# Mutating a nanobody against the lactose-specific EIIA component

The target is the lactose-specific EIIA component of a bacterial PTS system.

Target sequence: MNREEATLLGFEIVAYAGEARSYLLEALKAAEKGDYDKAEALCEEANTSIKEAHKAQTSLLTMEASGDDIEYSVTMMHGQDHLMTTLLLRDLMKHLIELYKRESN

Starting nanobody sequence: EVQLVESGGGLVQPGGSLTLSCAASGSSVADMNPAWYRQAPGKKRELVAGIRVGDNIAHMDSVKGRFTISRDNAKNSVYLQMNSLRAEDTAVYYCAAEDLADEGRAYWGQGTLVTVSS

In silico complex, binder last:
């Protein structure tokens, strides 16, 4: 995989991971306003985008396993860090929403 | 609040040309990593071309030399110039961008249909 191909894959990962992040951040805004049904729906939208980002990331593992080195790309590295930090945010969502629910009691 | 709106799709003959536009509002394209994607019926959405802040342009091999991505910061817009169009370029084209200044959020447009048919 040459640098241009790695960069294209990085763009794909960033676009889907960033979309998921947008949904998760909007879910927190909805929960802050007490709209927990909207927050849950937005978290489900985020999961769909995360699945697409994961598919793109899995293709890297397949290419590496086929015996070719993957050239370094800053965009690819950004895609990886974006996906990982988005996954962390997703894992925290239930706890963050619960805090908003307790605050409104 | 950030929105991307595509336009310029339509019906075009093989060998023809078309310019797609992506107008951004709510943030500056100068601070984004915009890209164009396409999805043909029954196929996976695929990246066509992308442009990074401070970096060069990347194109998929099948469109290299035929399609050119560009941006105009004064008009807050991203463009895809498509030349030498082929039937396999028929798809819905989407603009997407990561906003580096906005918590790493990314936004997608609604898409514009390009049909290449004689």
């Amino acid at each position: 995989m040459n640098r241009e191909e790695a960069t294209l894959l990085g763009f794909e990962i960033v676009a889907y991971a960033g979309e998921a992040r947008s949904y998760l951040l909007e879910a927190l805004k909805a929960a802050e306003k007490g709209d927990y049904d909207k927050a849950e729906a937005l978290c489900e939208e985020a999961n769909t985008s995360i699945k697409e980002a994961h598919k793109a990331q899995t293709s890297l593992l397949t290419m590496e396993a086929s015996g070719d080195d993957i050239e370094y790309s800053v965009t690819m590295m950004h895609g990886q860090d974006h996906l990982m930090t988005t996954l962390l945010l997703r894992d925290l969502m239930k706890h963050l929403i619960e805090l908003y629910k307790r605050e409104s009691n | 609040e950030v929105q991307l709106v595509e336009s310029g799709g339509g019906l075009v003959q093989p060998g023809g040309s078309l310019t797609l536009s992506c107008a951004a509002s709510g943030s500056s394209v100068a601070d984004m990593n915009p890209a164009w994607y396409r999805q043909a019926p029954g196929k996976k959405r695929e990246l066509v071309a992308g442009i990074r802040v401070g970096d060069n342009i990347a194109h998929m091999d099948s469109v290299k030399g035929r399609f050119t991505i560009s941006r105009d910061n004064a008009k807050n817009s991203v463009y895809l110039q498509m030349n030498s169009l082929r039937a396999e370029d028929t798809a819905v084209y989407y603009c997407a961008a990561e906003d580096l200044a906005d918590e790493g959020r990314a936004y997608w447009g609604q898409g514009t249909l390009v049909t290449v048919s004689s």

All structures and binding outcomes here are computed predictions, untested by experiment.

## Step 1. Gly50 to Trp, Arg105 to Val

The binder's Gly50 (CDR2), which grazes target Phe11, becomes Trp. Its Arg105 (CDR3), which lies against target Ser22 and Leu25 and forms a salt bridge with Glu26 near the like-charged Lys29, becomes Val. Predicted binding moves downward, so the starting design remains the parent sequence, the best so far. No reliable complex emerges, but valine cannot form the salt bridge, a plausible cost.

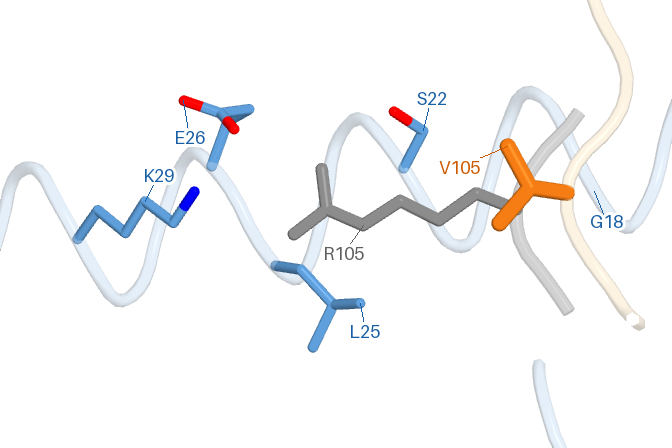
Arg105 to Val, with the old side chain gray, the new one orange, and target Ser22, Leu25, Glu26 and Lys29 blue. Only one of the repeated predictions is pictured each time, with dashes for its possible hydrogen bonds; the text goes by what most predictions agree on, which may be fewer bonds.

## Step 2. Pro34 to Ala, Asn56 to Tyr

Binder Pro34 (CDR1), which brushes target Phe11, becomes Ala, and Asn56 (CDR2), which has no lasting contact, becomes Tyr. With these mutations, the binder is predicted to grip the target better, and both are kept. Ala34 remains peripheral, while Tyr56 rests against target Arg3 and Thr7. The ring may bury enough surface to offset losses elsewhere: binder Tyr37 leaves target Ala15, and binder Trp108 loses its hydrogen bond to target Glu19. Removing the proline could also contribute.

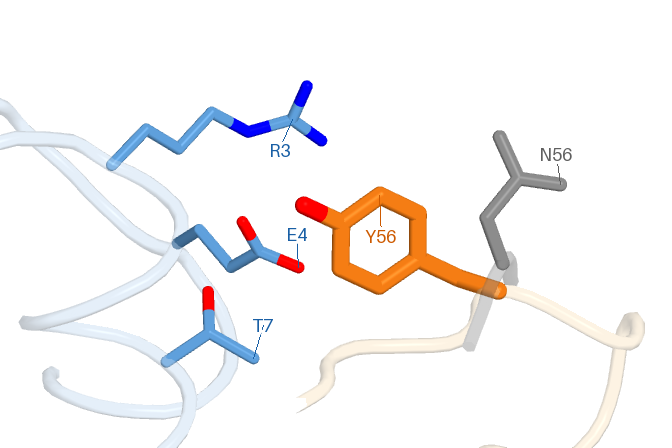
Asn56 to Tyr beside target Arg3, Glu4 and Thr7.

## Step 3. Gly50 to Lys, Leu100 to Phe

Binder Gly50, beside target Phe11, becomes Lys, and Leu100 (CDR3), at the edge of target His78, becomes Phe. Introducing the pair sharply decreases predicted affinity, and the parent sequence stays. The docking is uncertain, though a long, charged side chain may fit poorly beside the target's aromatic ring.

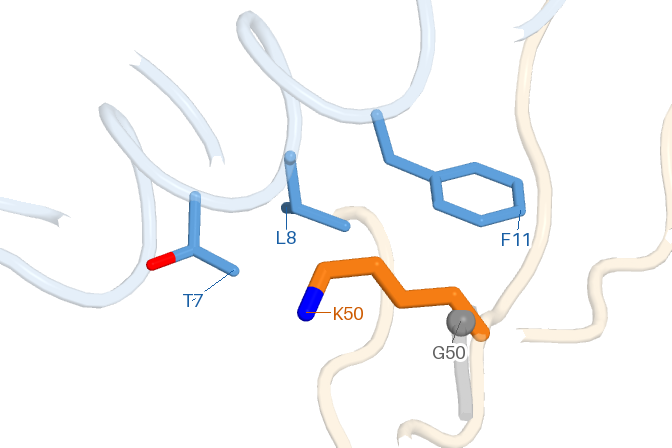
Gly50 to Lys near target Thr7, Leu8 and Phe11.

## Step 4. Asn33 to Phe, Gly50 to Leu

Binder Asn33 (CDR1) and Gly50, both skimming target Phe11, become Phe and Leu. The outcome for modelled engagement is a large loss, and neither is kept. No dependable contacts can be read. Since hydrophobic and charged replacements of Gly50 both accompany losses, space may matter more there than polarity.

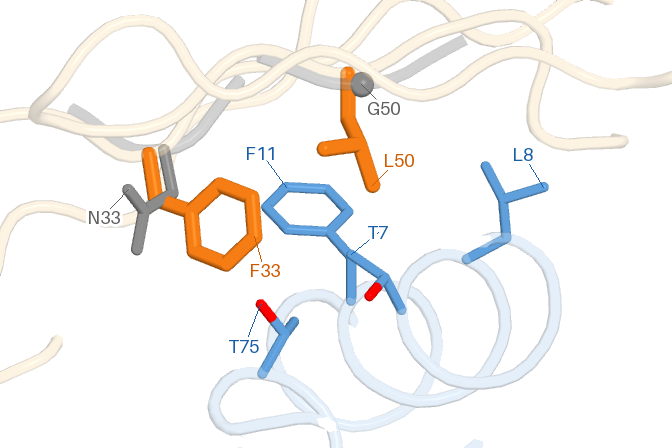
Gly50 to Leu and Asn33 to Phe with target Leu8, Phe11 and Thr75.

## Step 5. Ala58 to Tyr, Arg105 to Asn

Binder Ala58 (CDR2), nestled against target Glu4, Thr7 and Leu8, becomes Tyr, and Arg105, the partner of target Glu26, becomes Asn. Applied to the parent sequence, these mutations strongly disfavor predicted binding and are dropped. The binder finds no clear placement. Tyrosine may crowd the target helix, and neutral asparagine cannot replace the salt bridge.

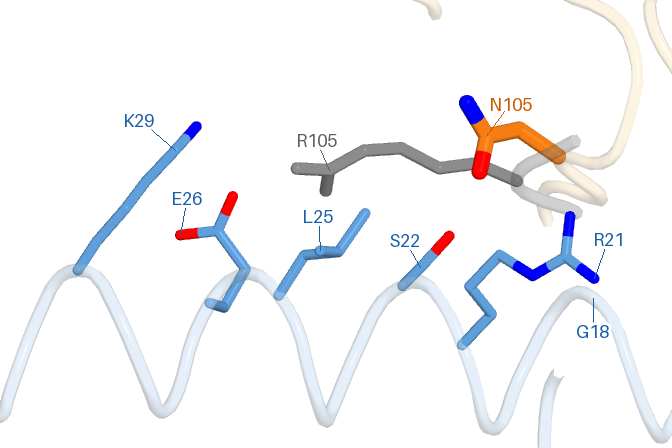
Arg105 to Asn facing target Ser22, Leu25 and Glu26.

## Step 6. Asp31 to Phe, Glu103 to Gly

Binder Asp31 (CDR1), without a stable contact, becomes Phe. Glu103 (CDR3), which leans on target Leu25 and hydrogen-bonds through its backbone to target Arg21, becomes Gly. After these mutations, the binder is expected to show a large loss in affinity, so the parent sequence stands. The complex is unresolved, but glycine may sacrifice packing and loosen the loop.

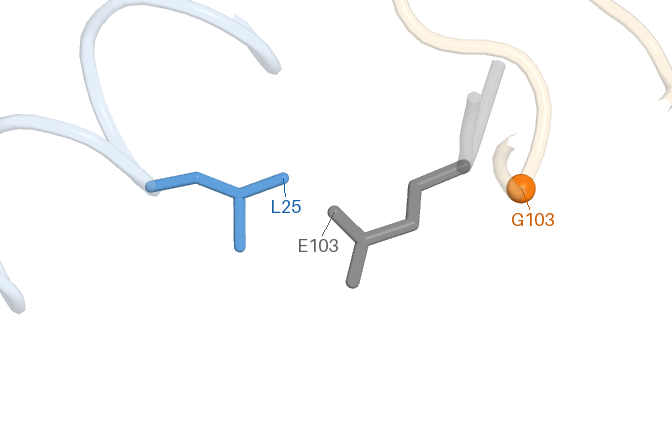
Glu103 to Gly next to target Leu25.

## Step 7. Gly50 to Ser, Ala58 to Gly

Binder Gly50, near target Phe11, becomes Ser, and Ala58, against target Glu4, Thr7 and Leu8, becomes Gly. Predicted binding moves steeply downward, and both are discarded. With no trustworthy structure, the cause stays open: position 50 may resist even a small side chain, or the methyl group of Ala58 may be needed for packing.

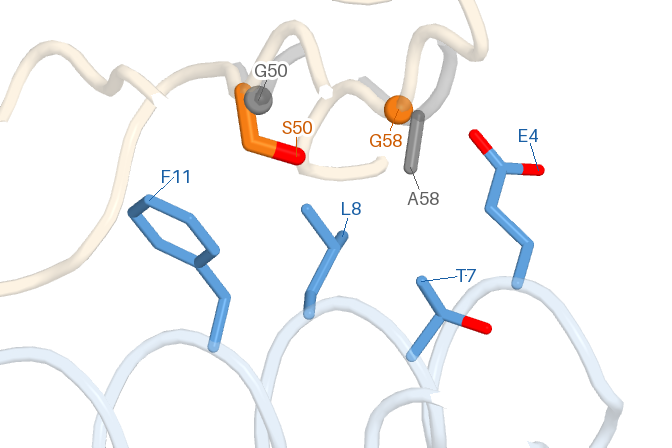
Ala58 to Gly and Gly50 to Ser along target Glu4, Thr7, Leu8 and Phe11.

## Step 8. Ile51 to Asn, Tyr56 to Val

Binder Ile51 (CDR2), in slight contact with target Phe11, becomes Asn, and Tyr56, lying on target Arg3 and Thr7, becomes Val. With this pair, the binder is predicted to grip far worse, and the parent sequence holds. No settled binding mode appears. Ile51 typically faces a nanobody's core, so a polar replacement may destabilize CDR2.

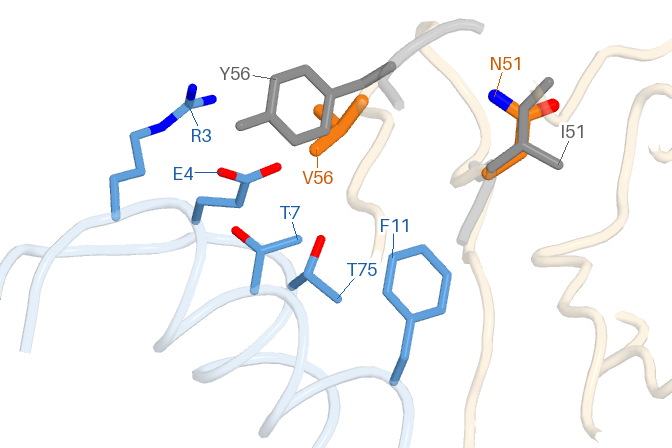
Tyr56 to Val and Ile51 to Asn with target Arg3, Thr7 and Phe11.

## Step 9. Gly104 to Arg, Ala106 to Arg

Binder Gly104 and Ala106 (CDR3) both become Arg. The backbone of Gly104 hydrogen-bonds to target His82. Ala106 sits against target Ala15 and Gly18, with backbone hydrogen bonds to Gly18 and Ser22. Introducing the arginines greatly decreases computed affinity, and both are rejected. Their contacts are uncertain, but where the two backbones meet so closely, there is probably little room for them.

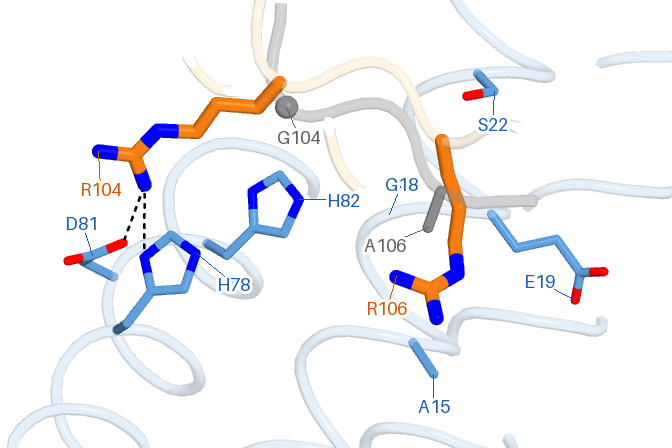
Ala106 to Arg and Gly104 to Arg with target Ala15, Gly18, Ser22 and His82.

## Step 10. Gly104 to Leu, Tyr107 to Leu

Binder Gly104, hydrogen-bonded to target His82, and Tyr107 (CDR3), which just reaches target Ser22, both become Leu. The outcome for predicted engagement is a large loss, leaving the parent sequence unchanged. No convincing complex forms. The loop may depend on the small size or backbone freedom of glycine.

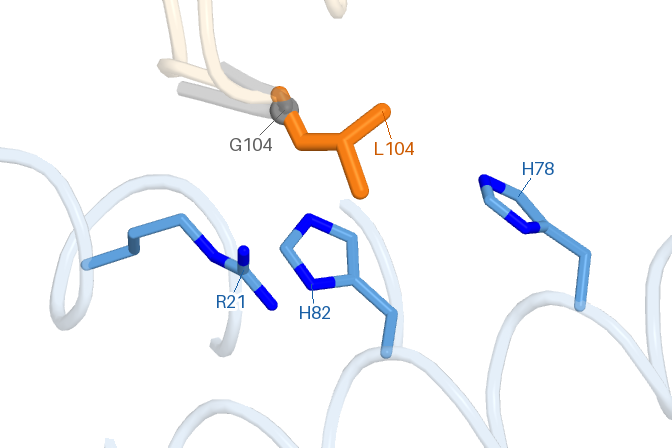
Gly104 to Leu near target Arg21, His78 and His82.

## Step 11. Ala58 to Ser, Arg105 to His

Binder Ala58, touching target Glu4, Thr7 and Leu8, becomes Ser, and Arg105, paired with target Glu26, becomes His. Applied to the parent sequence, the pair strongly disfavors modelled binding and is set aside. The geometry is unreliable, but a hydroxyl may suit the target's leucine poorly, and histidine is shorter than arginine and mostly uncharged.

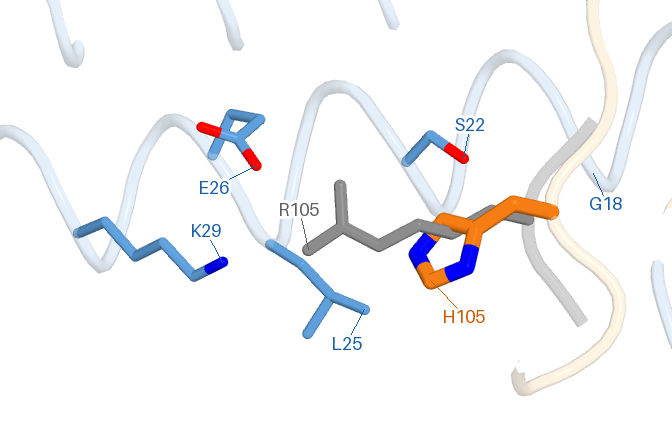
Arg105 to His opposite target Ser22, Leu25 and Glu26.

## Step 12. Leu100 to Val, Arg105 to Glu

Binder Leu100, bordering target His78, becomes Val, and Arg105, bridged to target Glu26, becomes Glu. Afterward, predicted affinity falls far below that of the parent sequence, which is retained. The binder cannot be placed with confidence. Reversing the charge probably turns attraction to target Glu26 into repulsion, despite the positive Lys29 nearby.

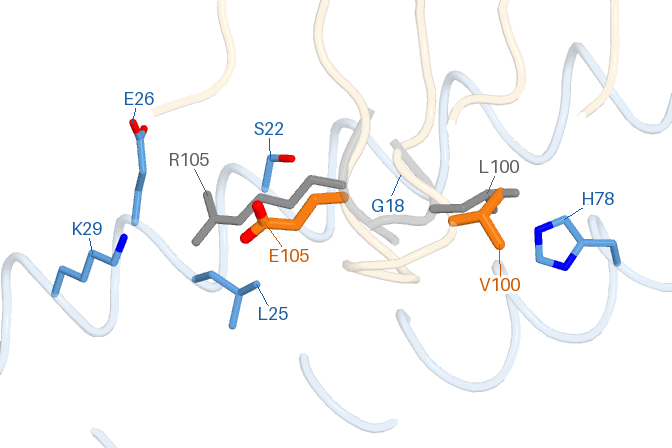
Arg105 to Glu and Leu100 to Val with target Glu26, Lys29 and His78.

## Step 13. Arg52 to Asn, Tyr56 to Val

Binder Arg52 (CDR2), which lies on target Phe11 and hydrogen-bonds to Thr75, becomes Asn. Tyr56, against target Arg3 and Thr7, becomes Val. Predicted binding moves upward, and this variant becomes the parent sequence.

Asn52 keeps the arginine's contacts with a shorter, neutral side chain, which may cost less to hold in place. Val56 only brushes target Thr7 and Phe11. Binder Tyr37 trades a hydrogen bond to the target Phe11 backbone for packing on Ala15, which binder Trp108 leaves. Binder Leu47 reaches target Glu12, and binder Glu98 hydrogen-bonds to target His82. That Val56 is tolerated here points toward Ile51 to Asn as the problem in step 8.

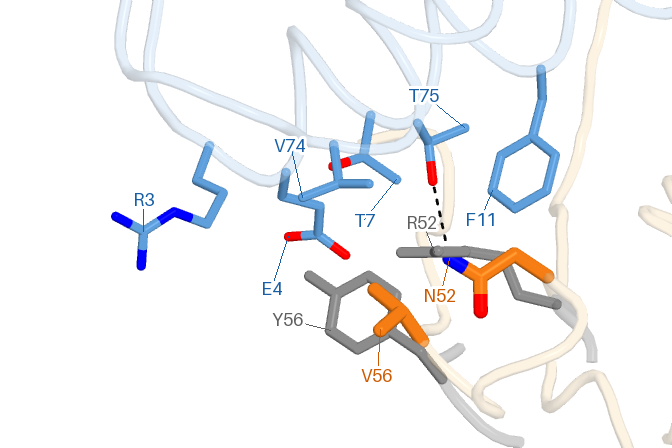
Arg52 to Asn and Tyr56 to Val with target Thr7, Phe11 and Thr75.

## Step 14. Asn52 to Leu, Ala58 to Phe

Binder Asn52, engaging target Phe11 and Thr75, becomes Leu, and Ala58, on target Thr7 and Leu8, becomes Phe. The outcome for computed engagement is a large loss, and neither is carried forward. The new contacts are unclear, but leucine's side chain cannot hydrogen-bond, and phenylalanine may overfill the alanine's niche.

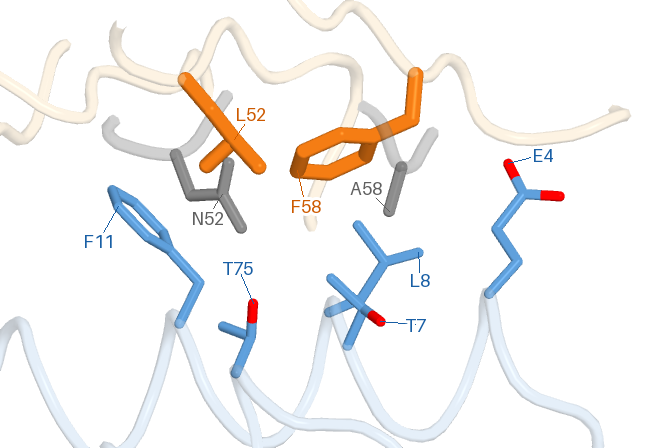
Ala58 to Phe and Asn52 to Leu with target Thr7, Leu8, Phe11 and Thr75.

## Step 15. Gly50 to Lys, Asn52 to Ile

Binder Gly50, next to target Phe11, becomes Lys, and Asn52, contacting target Phe11 and Thr75, becomes Ile. Applied to the parent sequence, these mutations heavily disfavor predicted binding and are dropped. No firm structure results. Crowding at position 50 and a lost hydrogen bond at 52 are both plausible causes.

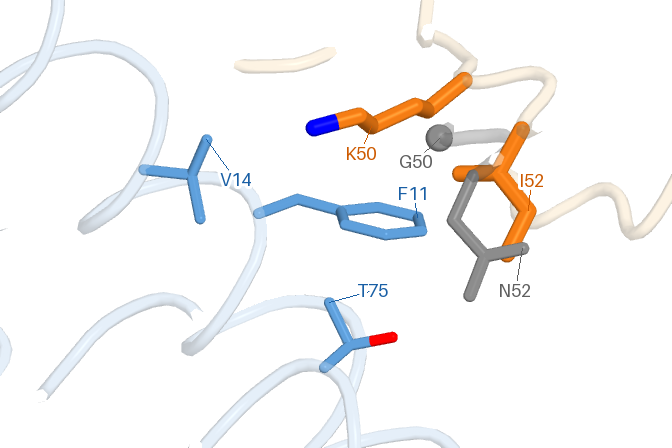
Asn52 to Ile and Gly50 to Lys near target Phe11, Val14 and Thr75.

## Step 16. Asn33 to Tyr, Ile57 to Thr

Binder Asn33, scarcely reaching target Phe11 and His78, becomes Tyr, and Ile57 (CDR2), grazing target Glu4, becomes Thr. Introducing them increases predicted affinity, and both join the parent sequence.

Tyr33 packs against target Phe11, Val14, Thr75 and His78, while Thr57 stays marginal. An aromatic ring spanning this partly hydrophobic patch could explain the gain, although neither mutation is tested alone. Elsewhere, binder Ala106 meets target Glu19, binder Lys44 nears the like-charged target Lys55, and binder Glu98 loses its hydrogen bond to target His82.

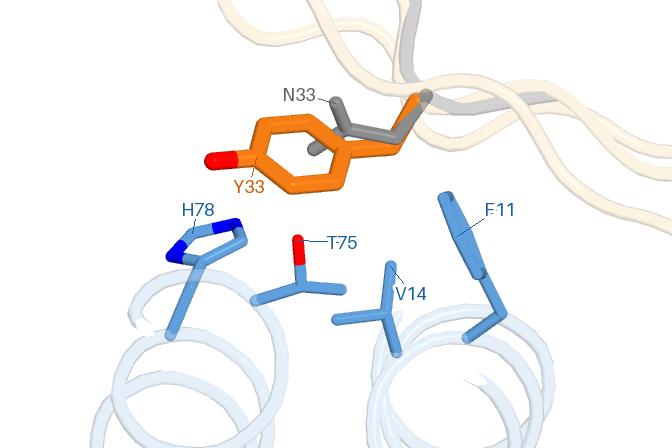
Asn33 to Tyr among target Phe11, Val14, Thr75 and His78.

## Step 17. Tyr33 to Gly, Arg105 to Tyr

Binder Tyr33, covering the patch around target Phe11, becomes Gly, and Arg105, paired with target Glu26, becomes Tyr. After these mutations, the binder shows a large predicted loss in affinity, and the parent sequence stays. Gly33 makes no persistent contact, and Tyr105 still lies on target Ser22 and Leu25 but lacks the salt bridge. These losses apparently outweigh gains that include a salt bridge from binder Arg45 to target Glu19.

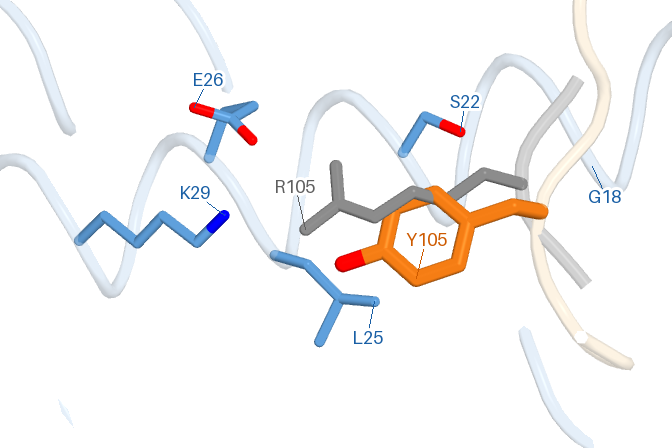
Arg105 to Tyr beside target Ser22, Leu25 and Glu26.

## Step 18. Gly104 to Arg, Arg105 to Leu

Binder Gly104, hydrogen-bonded to target His82, becomes Arg, and Arg105, bridged to target Glu26, becomes Leu. Predicted binding drops steeply, and the pair is rejected. Arg104 keeps the backbone bond and adds packing on target His82, while Leu105 still covers target Ser22 and Leu25. However, the salt bridge disappears, as does the bond from binder Glu103 to target Arg21. A positive charge one position away seems to be no substitute.

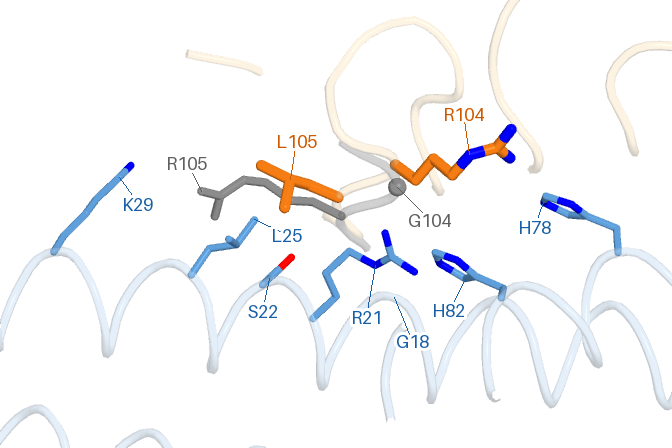
Arg105 to Leu and Gly104 to Arg with target Arg21, Ser22, Leu25 and His82.

## Step 19. Tyr33 to Leu, Ala106 to Met

Binder Tyr33, on target Phe11, Val14, Thr75 and His78, becomes Leu, and Ala106, against target Gly18 and Glu19, becomes Met. With these mutations, the binder is predicted to grip less well, and the parent sequence stands. Leu33 retains only target Phe11 and His78, and binder Asn52 no longer packs on Phe11. Met106 adds contact with target Ala15 but loses the backbone hydrogen bond to Gly18. Leucine probably covers too little surface, and methionine may push the loop outward.

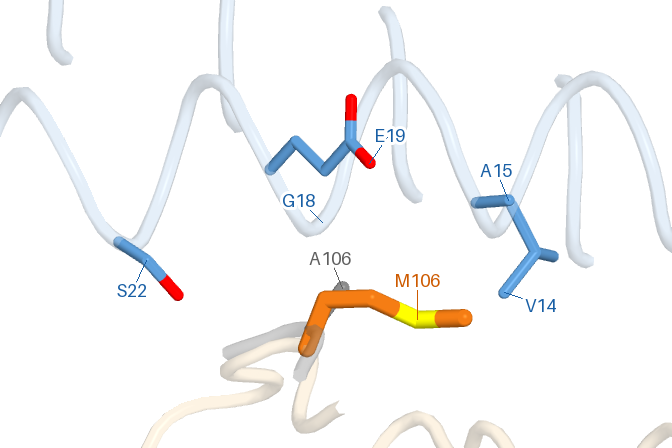
Ala106 to Met over target Ala15, Gly18, Glu19 and Ser22.

## What the target wants from a binder

The best design comes from step 16 and is predicted to bind far better than the start. It carries Asn33 to Tyr, Pro34 to Ala, Arg52 to Asn, Asn56 to Val and Ile57 to Thr.

Final sequence: EVQLVESGGGLVQPGGSLTLSCAASGSSVADMYAAWYRQAPGKKRELVAGINVGDVTAHMDSVKGRFTISRDNAKNSVYLQMNSLRAEDTAVYYCAAEDLADEGRAYWGQGTLVTVSS

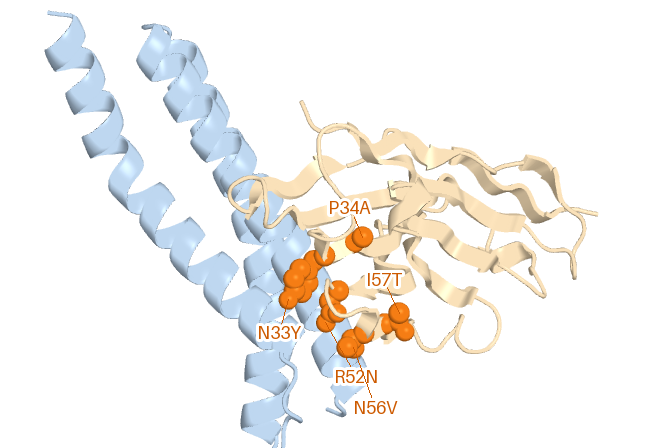
The final complex, with the target pale blue, the binder pale orange and side chains that differ from the start as orange spheres.

Around target Phe11 and Thr75, the predictions favor a broad aromatic side chain at binder position 33 and a compact hydrogen-bonding one at 52. They favor alanine at 58 against target Thr7 and Leu8, with framework Lys64 forming a salt bridge to target Glu4. In CDR3, they favor Arg105, which combines packing on target Leu25 with a salt bridge to Glu26. Binder Glu98 and Glu103 engage target His78 and Leu25 respectively, while the small Gly104 and Ala106 let the backbone hydrogen-bond to the target helices.

The predictions disfavor variants that replace binder Gly50, Ala58 or Arg105, enlarge 104 or 106, make 51 polar or make 52 purely hydrophobic. Because all mutations come in pairs, these preferences are inferences, firmest at 50, 58 and 105, where chemically varied replacements all accompany weaker predicted binding.